# Mutating a nanobody against an AIG2-like protein

The target is an AIG2-like family protein from Methyloligella.

Target sequence: MPEGMPRHLFVYGTLRRGSQGPMAAQLHAATTWIGPATASGALYDFGSFPGAVFDPRHPGFIVGEVFVMPEDARLLAALDAYEGIAEIEEDGLYRRVEIELRLRDGEHVSAWSYELVEVPPPSRRIPHGDWLKKFSGVD

Starting nanobody, numbered sequentially along the chain: QVQLQESGGGLVQAGGSLRLSCAASGSDFSDAMMGWYRQAPGKQREFVAISYLVDTNYAGSVKGRFTISRDNAKNTVYLQMNSLEPEDTAVYYCNVDFDGTDYWGQGTQVTVSA

Predicted structure:
């Protein structure tokens, strides 16, 4: 990655450690896990997968994990295809964005992540912000 | 062995305040997700508040009235509950998500009278 582009990737859903699937396996094999992190914003439930809306001014947070990607762009292109970006330009559910993360000790790191192109209804909100913690009193 | 000890529940009049505590033992929980859930009779357990790293989230129904905080040196999470309403009556459960495992307290009763 050239300077000015993040080498970090923030995942908050089906690509986190412990998740099943070929893309998760490919991601985990091709990257180095850094640790847990949060991003300001809101997380939404789409049944079998989540979506995020990132906003630095949002009082809530989204729970996720940070990986360091290899320098070539092949993994990022594969992630874009998996998230439907290259295939559905105007009708896609997600866009890739650069976001600021907060690490365990308050340190900030820039990372790529995928956010929803439209804000879902409030009824889809996951108020605790953690996809893997779907078991909650909301159900 | 992870163990959770909840305290601070009780009976309070509407408009009053209570402070719940949950002390965790058995490990260092500085990077654990710690939080509070509640269950009223006949209802499902619902999210109240969570603390993770330096961040917090709240259920919409308690935002502005409840404050979660933690003391990592004591492995303890707190829930300050102000402006209590009868609808807040429930058993409150401490939750610690540590090393991929959810741990739950036995619950403490909070009863808010009109």
């Amino acid at each position: 990655m050239p300077e000015g582009m993040p080498r970090h990737l923030f995942v908050y859903g089906t690509l986190r450690r412990g998740s099943q699937g070929p893309m998760a396996a490919q991601l985990h094999a091709a990257t180095t896990w850094i640790g847990p992190a949060t991003a300001s914003g809101a997380l939404y439930d789409f049944g079998s997968f989540p979506g995020a809306v990132f906003d630095p001014r949002h009082p809530g947070f989204i729970v996720g994990e940070v990986f360091v990607m290899p320098e070539d762009a092949r993994l990022l292109a594969a992630l874009d295809a998996y998230e439907g970006i290259a295939e559905i330009e105007e009708d896609g559910l997600y866009r890739r964005v650069e976001i600021e993360l907060r690490l365990r000790d308050g340190e900030h790191v820039s990372a790529w992540s995928y956010e929803l192109v439209e804000v879902p209804p409030p009824s889809r909100r996951i108020p605790h912000g953690d996809w893997l913690k779907k078991f909650s009193g909301v159900d | 062995q992870v163990q959770l000890q909840e305290s601070g529940g009780g009976l309070v009049q509407a408009g009053g305040s209570l402070r719940l505590s949950c002390a965790a033992s058995g490990s260092d929980f500085s990077d654990a997700m710690m939080g509070w859930y509640r269950q009223a009779p006949g209802k499902q357990r619902e999210f109240v508040a969570i603390s993770y790293l330096v961040d917090t989230n709240y259920a919409g129904s308690v935002k502005g009235r409840f404050t979660i905080s933690r003391d990592n040196a004591k492995n303890t999470v707190y829930l300050q509950m102000n402006s209590l309403e009868p609808e807040d009556t429930a058993v409150y459960y401490c939750n610690v998500d540590f090393d991929g495992t959810d741990y739950w307290g036995q619950g403490t009763q909070v009863t808010v009278s009109a």

All structures and binding effects here are computed predictions; none has been measured.

## Mutant 1

The binder's Asn57, in CDR2, hydrogen-bonds to the target backbone at Phe61, Pro127 and His128 and rests against Phe61 and His128. Does asparagine 57 to tyrosine give a better binder than the starting design?

No, it is predicted to be poorer, so the starting design remains the incumbent. The mutant cannot be placed reliably on the target. A bulky ring probably cannot reproduce the small amide's backbone hydrogen bonds.

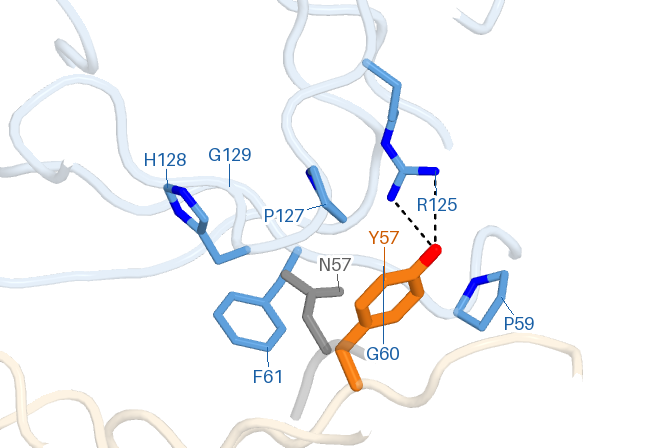
Asparagine 57 to tyrosine, with the old side chain gray, the new one orange, and target residues including Phe61, Pro127 and His128 blue. Dashes in these pictures mark polar contacts in a single prediction; the text goes by what most predictions agree on, which may be fewer bonds.

## Mutant 2

In CDR2, Val54 touches target Arg102, while Asp55 hydrogen-bonds to target Thr38, contacts Phe61 and forms a salt bridge with Arg102. In CDR3, Asn95 hydrogen-bonds to target Lys133. Is combining valine 54 to tryptophan, aspartate 55 to leucine and asparagine 95 to valine deleterious?

Yes, predicted binding is far worse, and the incumbent stays. No dependable pose emerges. Replacing polar contacts with hydrophobic groups may be responsible, but no single mutation can be blamed.

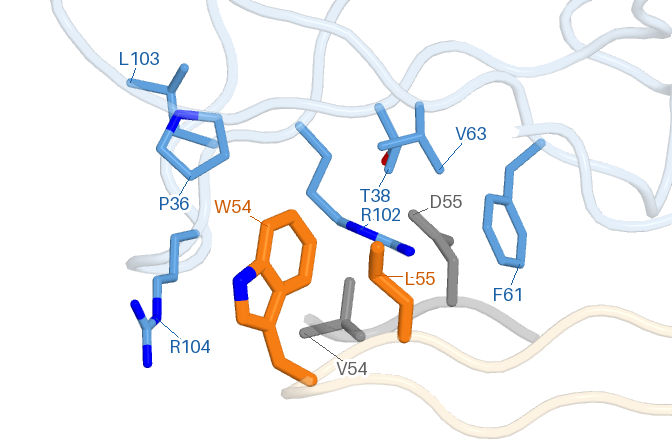
Aspartate 55 to leucine and valine 54 to tryptophan, beside target Thr38, Phe61 and Arg102.

## Mutant 3

Asp31 in CDR1 forms a salt bridge with target Arg104, and Tyr52 in CDR2 lies against target Thr38, Phe61 and Val63. Asp97 in CDR3 sits near the like-charged target Asp130. True or false: aspartate 31 to serine, tyrosine 52 to tryptophan and aspartate 97 to serine together cost binding.

True, the predicted loss is large, and the incumbent stays. The mutant's placement is uncertain. Losing the salt bridge or crowding the tyrosine's site could outweigh any relief of repulsion.

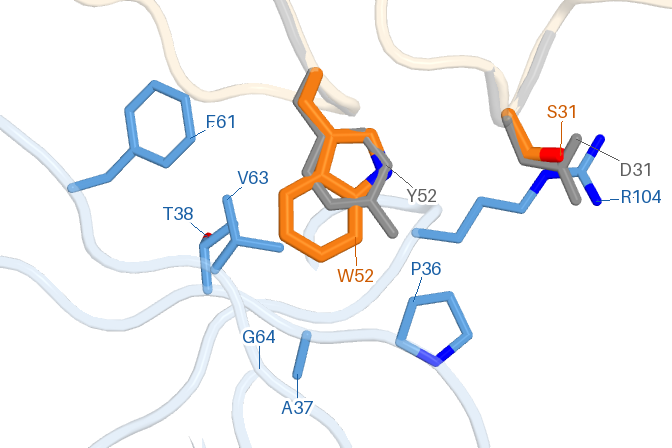
Tyrosine 52 to tryptophan and aspartate 31 to serine, laid onto the incumbent's pose near target Thr38, Phe61, Val63 and Arg104.

## Mutant 4

Ser30 in CDR1 makes no lasting target contact. Does serine 30 to asparagine improve on the incumbent?

No, they are predicted to be on par, so serine stays. Asn30 also finds no partner, which probably explains the tie, although binder Asp31 no longer nestles against target Arg104.

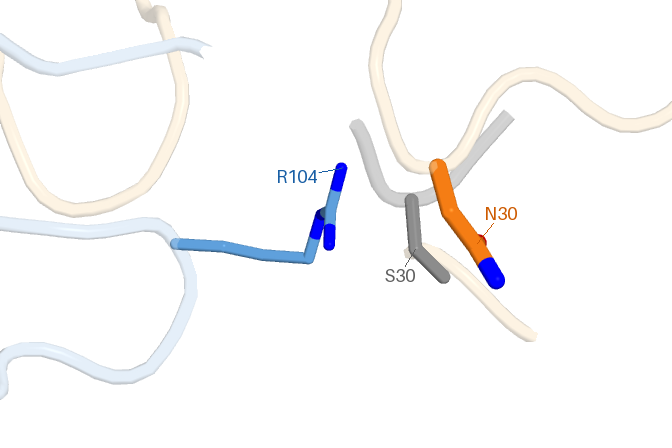
Serine 30 to asparagine, with target Arg104.

## Mutant 5

Binder Asp55 engages target Thr38, Phe61 and Arg102, while its CDR2 neighbour Thr56 only grazes target Pro59 and Phe61. Is aspartate 55 to glutamate with threonine 56 to phenylalanine deleterious?

No, the pair is predicted to be advantageous, and this mutant becomes the incumbent. Glu55 keeps the aspartate's contacts and also leans on target Thr38, while Phe56 remains peripheral. Binder Met33 shifts from target Val63 to His128, and binder Leu53 and Val54 reach target Pro36 and Gly106, respectively. Binder Asp31 and Phe47 lose some packing. The longer acid may seat the loop better, though this mutant does not separate the mutations.

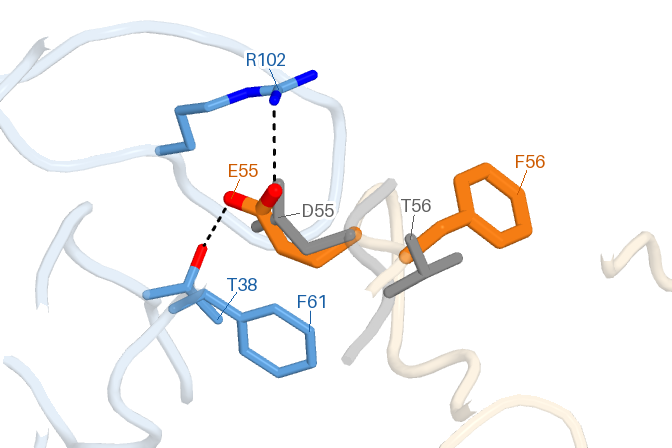
Aspartate 55 to glutamate and threonine 56 to phenylalanine, with target Thr38, Phe61 and Arg102.

## Mutant 6

In CDR2, Leu53 touches target Pro36 and Arg104, and Val54 touches target Arg102 and Gly106. Gly100 in CDR3 has no stable partner. True or false: leucine 53 to methionine, valine 54 to glutamate and glycine 100 to tyrosine together cost binding.

False, predicted binding improves, and all three enter the incumbent. Met53 additionally reaches target Ala37 and Leu103. Glu54 takes over the salt bridge to target Arg102 from binder Glu55, and Tyr100 hydrogen-bonds to target Glu65. Broader packing, an acid facing arginine and a new CDR3 contact could each contribute.

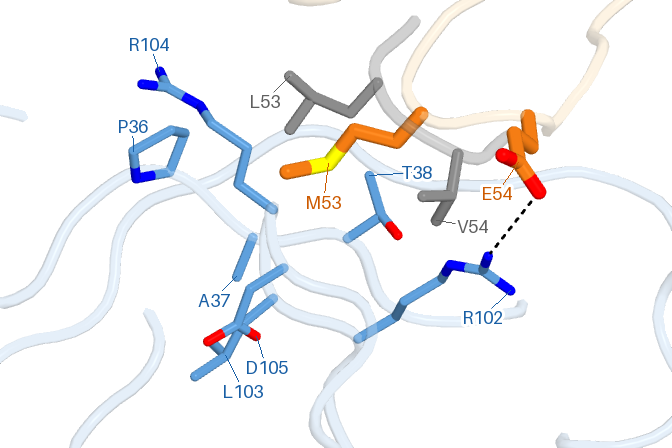
Leucine 53 to methionine and valine 54 to glutamate, with target Pro36, Ala37, Arg102 and Arg104.

## Mutant 7

Binder Phe56 only brushes target Pro59, Gly60 and Phe61. Does phenylalanine 56 to arginine make a better binder?

No, it is predicted to be far poorer, and phenylalanine stays. No reliable pose is found, and such light contacts do not explain so large a loss. Positive charge may be unwelcome in a loop that faces target arginines.

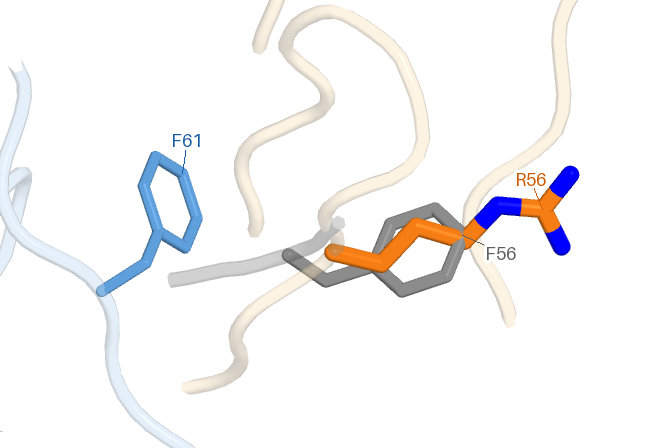
Phenylalanine 56 to arginine, with target Phe61.

## Mutant 8

Binder Glu55 hydrogen-bonds to target Thr38 and lies against Phe61 and Arg102. Is the reversion, glutamate 55 to aspartate, deleterious?

Yes, it is predicted to be deleterious, so glutamate stays. Asp55 keeps the contacts with target Thr38 and Phe61 but trades packing against Arg102 for a salt bridge. Since the charge is unchanged, glutamate's extra length probably matters in this background.

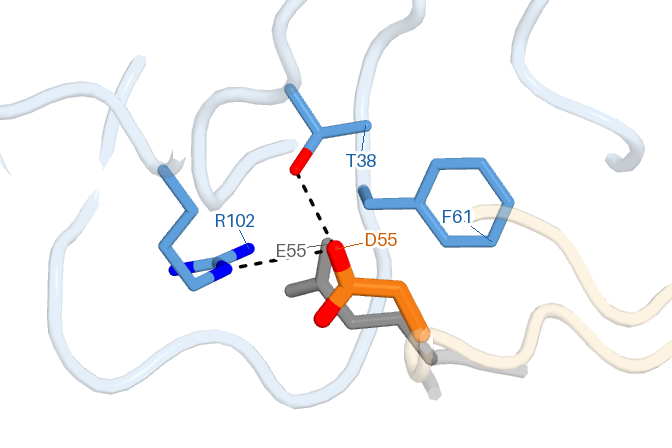
Glutamate 55 to aspartate, with target Thr38, Phe61 and Arg102.

## Mutant 9

Binder Asn57 still sits against target Phe61 and His128 and hydrogen-bonds to their backbone. True or false: asparagine 57 to phenylalanine costs binding.

True, much of the predicted binding is lost, and asparagine stays. As with tyrosine, no convincing pose results. Both outcomes suggest a tight site suited to a compact side chain that can hydrogen-bond to backbone.

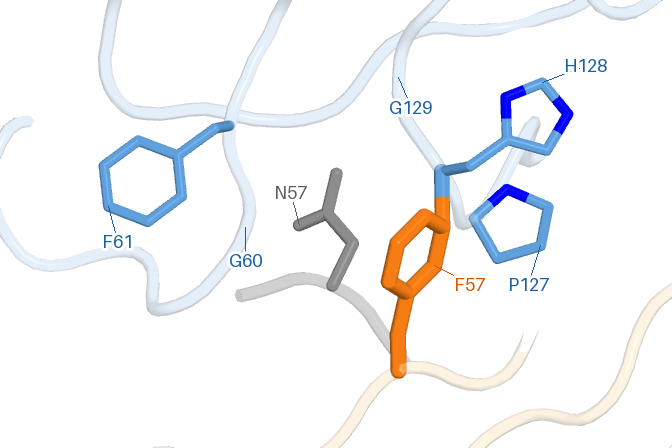
Asparagine 57 to phenylalanine, with target Phe61, Pro127 and His128.

## Mutant 10

Tyr58 in CDR2 grazes target Pro127. In CDR3, Asn95 and Tyr100 hydrogen-bond to target Lys133 and Glu65, respectively. Is combining tyrosine 58 to tryptophan, asparagine 95 to threonine and tyrosine 100 to threonine deleterious?

Yes, modelled binding weakens, and the incumbent stays. Trp58 still only skims target Pro127, and neither threonine holds a target contact. They probably lack the reach for those hydrogen bonds, though each mutation's share is unknown.

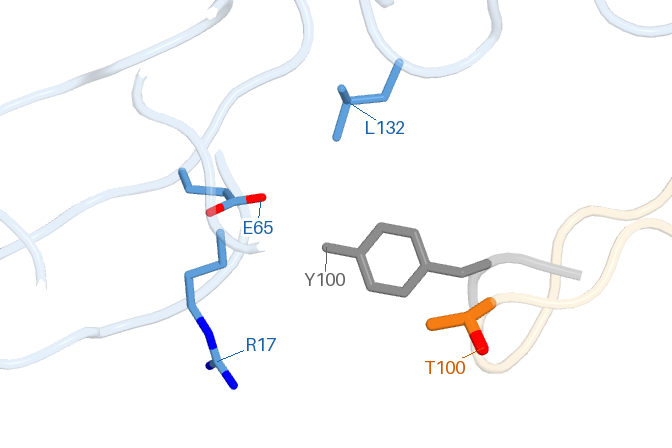
Tyrosine 100 to threonine, with target Arg17, Glu65 and Leu132.

## Mutant 11

Binder Asp31 pairs with target Arg104, binder Tyr52 covers target Thr38, Phe61 and Val63, and binder Phe56 brushes the target's Pro59 to Phe61. Do aspartate 31 to tyrosine, tyrosine 52 to aspartate and phenylalanine 56 to tyrosine together make a better binder?

No, the prediction is a far poorer one, and the incumbent stays. The pose is unresolved. Plausible causes are the missing salt bridge and a charge placed against a largely hydrophobic patch.

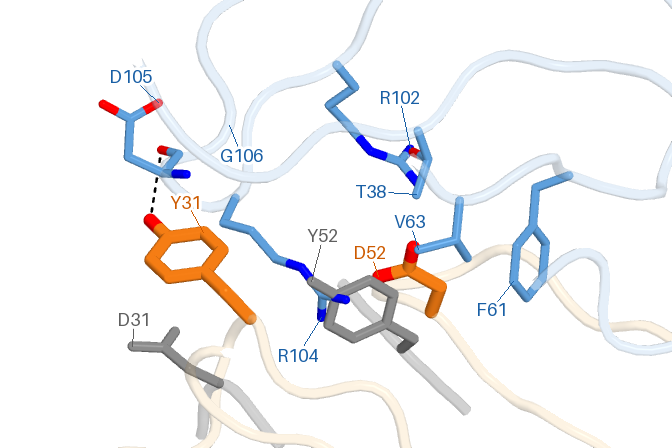
Tyrosine 52 to aspartate and aspartate 31 to tyrosine, with target Thr38, Phe61, Val63 and Arg104.

## Mutant 12

Binder Glu54 forms a salt bridge with target Arg102. Is glutamate 54 to leucine deleterious?

Yes, computed binding is worse, so glutamate stays. Leu54 makes no lasting contact, and binder Glu55 resumes the bridge to target Arg102 without making up the loss. This basic patch seems to prefer acids at both positions.

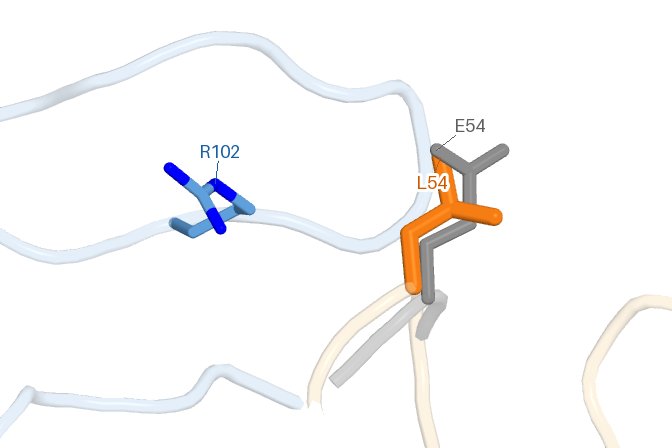
Glutamate 54 to leucine, with target Arg102.

## Mutant 13

Binder Phe56 skims target Pro59, Gly60 and Phe61. In CDR3, Asp97 and Asp102 form salt bridges with target Lys133; the former lies near target Asp130, and the latter hydrogen-bonds to target Ser136. True or false: phenylalanine 56 to tyrosine, aspartate 97 to threonine and aspartate 102 to glutamate together cost binding.

False, predicted binding is about the same, and the incumbent stays. Tyr56 and Glu102 preserve their predecessors' contacts. Thr97 hydrogen-bonds to target Lys133, while binder Tyr37 loses contact with that lysine. Removing the repulsion from target Asp130 may offset the lost salt bridge.

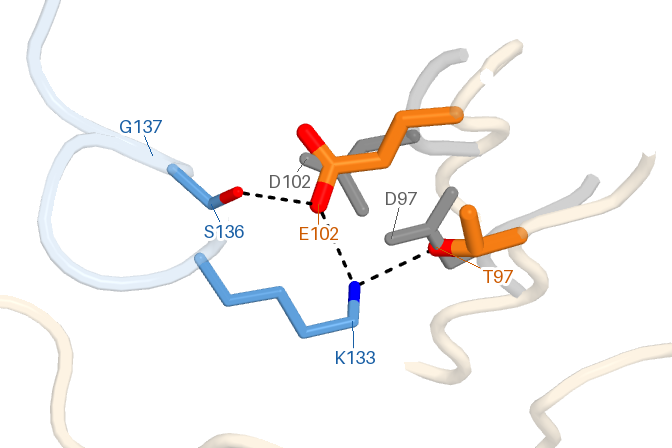
Aspartate 102 to glutamate and aspartate 97 to threonine, with target Lys133 and Ser136.

## Mutant 14

Binder Tyr52 rests on target Thr38, Phe61 and Val63, while binder Asp97 pairs with target Lys133 near Asp130. Does tyrosine 52 to lysine with aspartate 97 to glutamine improve on the incumbent?

No, it is predicted to bind more poorly and is set aside. The nanobody adopts a different pose. Its Lys52 touches target Phe49 and forms a salt bridge with Glu83, while its Gln97 grazes target Gly21, Pro22, Ser48 and Tyr82. The move suggests that the pair undermines the original interface, perhaps through loss of the aromatic ring.

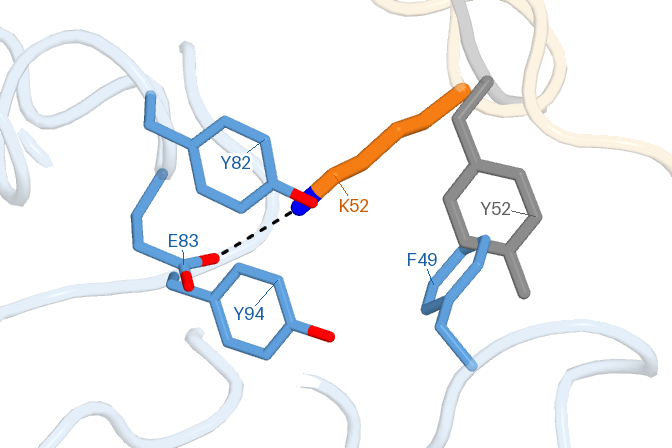
Tyrosine 52 to lysine, with the incumbent laid onto the mutant's pose near target Phe49, Tyr82 and Glu83.

## Mutant 15

Phe29 in CDR1 has no persistent target contact. Is phenylalanine 29 to glutamate deleterious?

No, it is predicted to be advantageous, and this mutant becomes the incumbent. Glu29 makes no persistent contact either, although binder Tyr100 now rests against target Leu132. Direct contacts do not explain the gain; altered loop shape or longer-range electrostatics might.

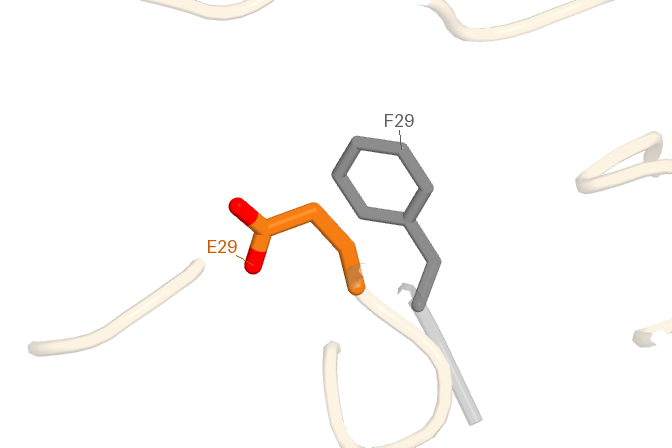
Phenylalanine 29 to glutamate, with no target residue near enough to draw.

## What the predictions favor

The best design overall is: QVQLQESGGGLVQAGGSLRLSCAASGSDESDAMMGWYRQAPGKQREFVAISYMEEFNYAGSVKGRFTISRDNAKNTVYLQMNSLEPEDTAVYYCNVDFDYTDYWGQGTQVTVSA

It carries Glu29, Met53, Glu54, Glu55, Phe56 and Tyr100. Its interface is modelled with confidence, and it is predicted to bind far better than the starting design.

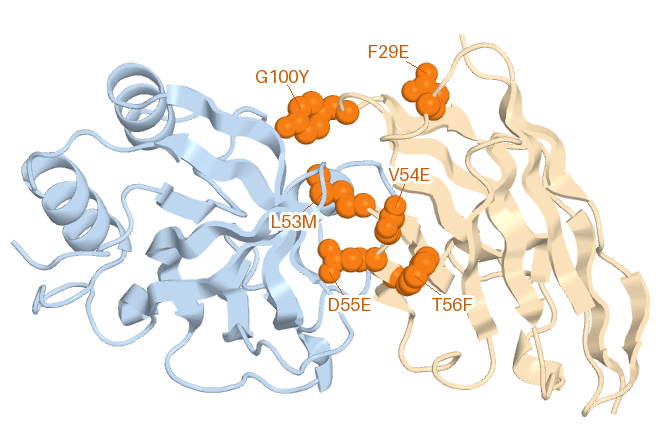
The final complex, with the target pale blue, the binder pale orange and side chains that differ from the start as orange spheres.

In CDR2, the predictions favor tyrosine at 52 against target Thr38, Phe61 and Val63, and a compact asparagine at 57 for the target backbone. Binder Met33, Phe47, Ile50 and Met53 supply surrounding hydrophobic packing.

They also favor acids facing the target's basic residues. Binder Asp31 pairs with target Arg104, and binder Asp97 and Asp102 join Asn95 around target Lys133, although Thr97 and Glu102 are tolerated in combination. Near target Arg102, glutamate beats aspartate at 55 and leucine at 54, even though Glu54's salt bridge is not among the final contacts. Glutamate at 29 appears to help indirectly, and tyrosine at 100 reaches target Leu132.

The predictions argue against aromatic rings at 57 and arginine at 56. Less certainly, because these mutations come in combinations, they also discourage charged residues or tryptophan at 52 and giving up the polar contacts at 31, 55 and 95.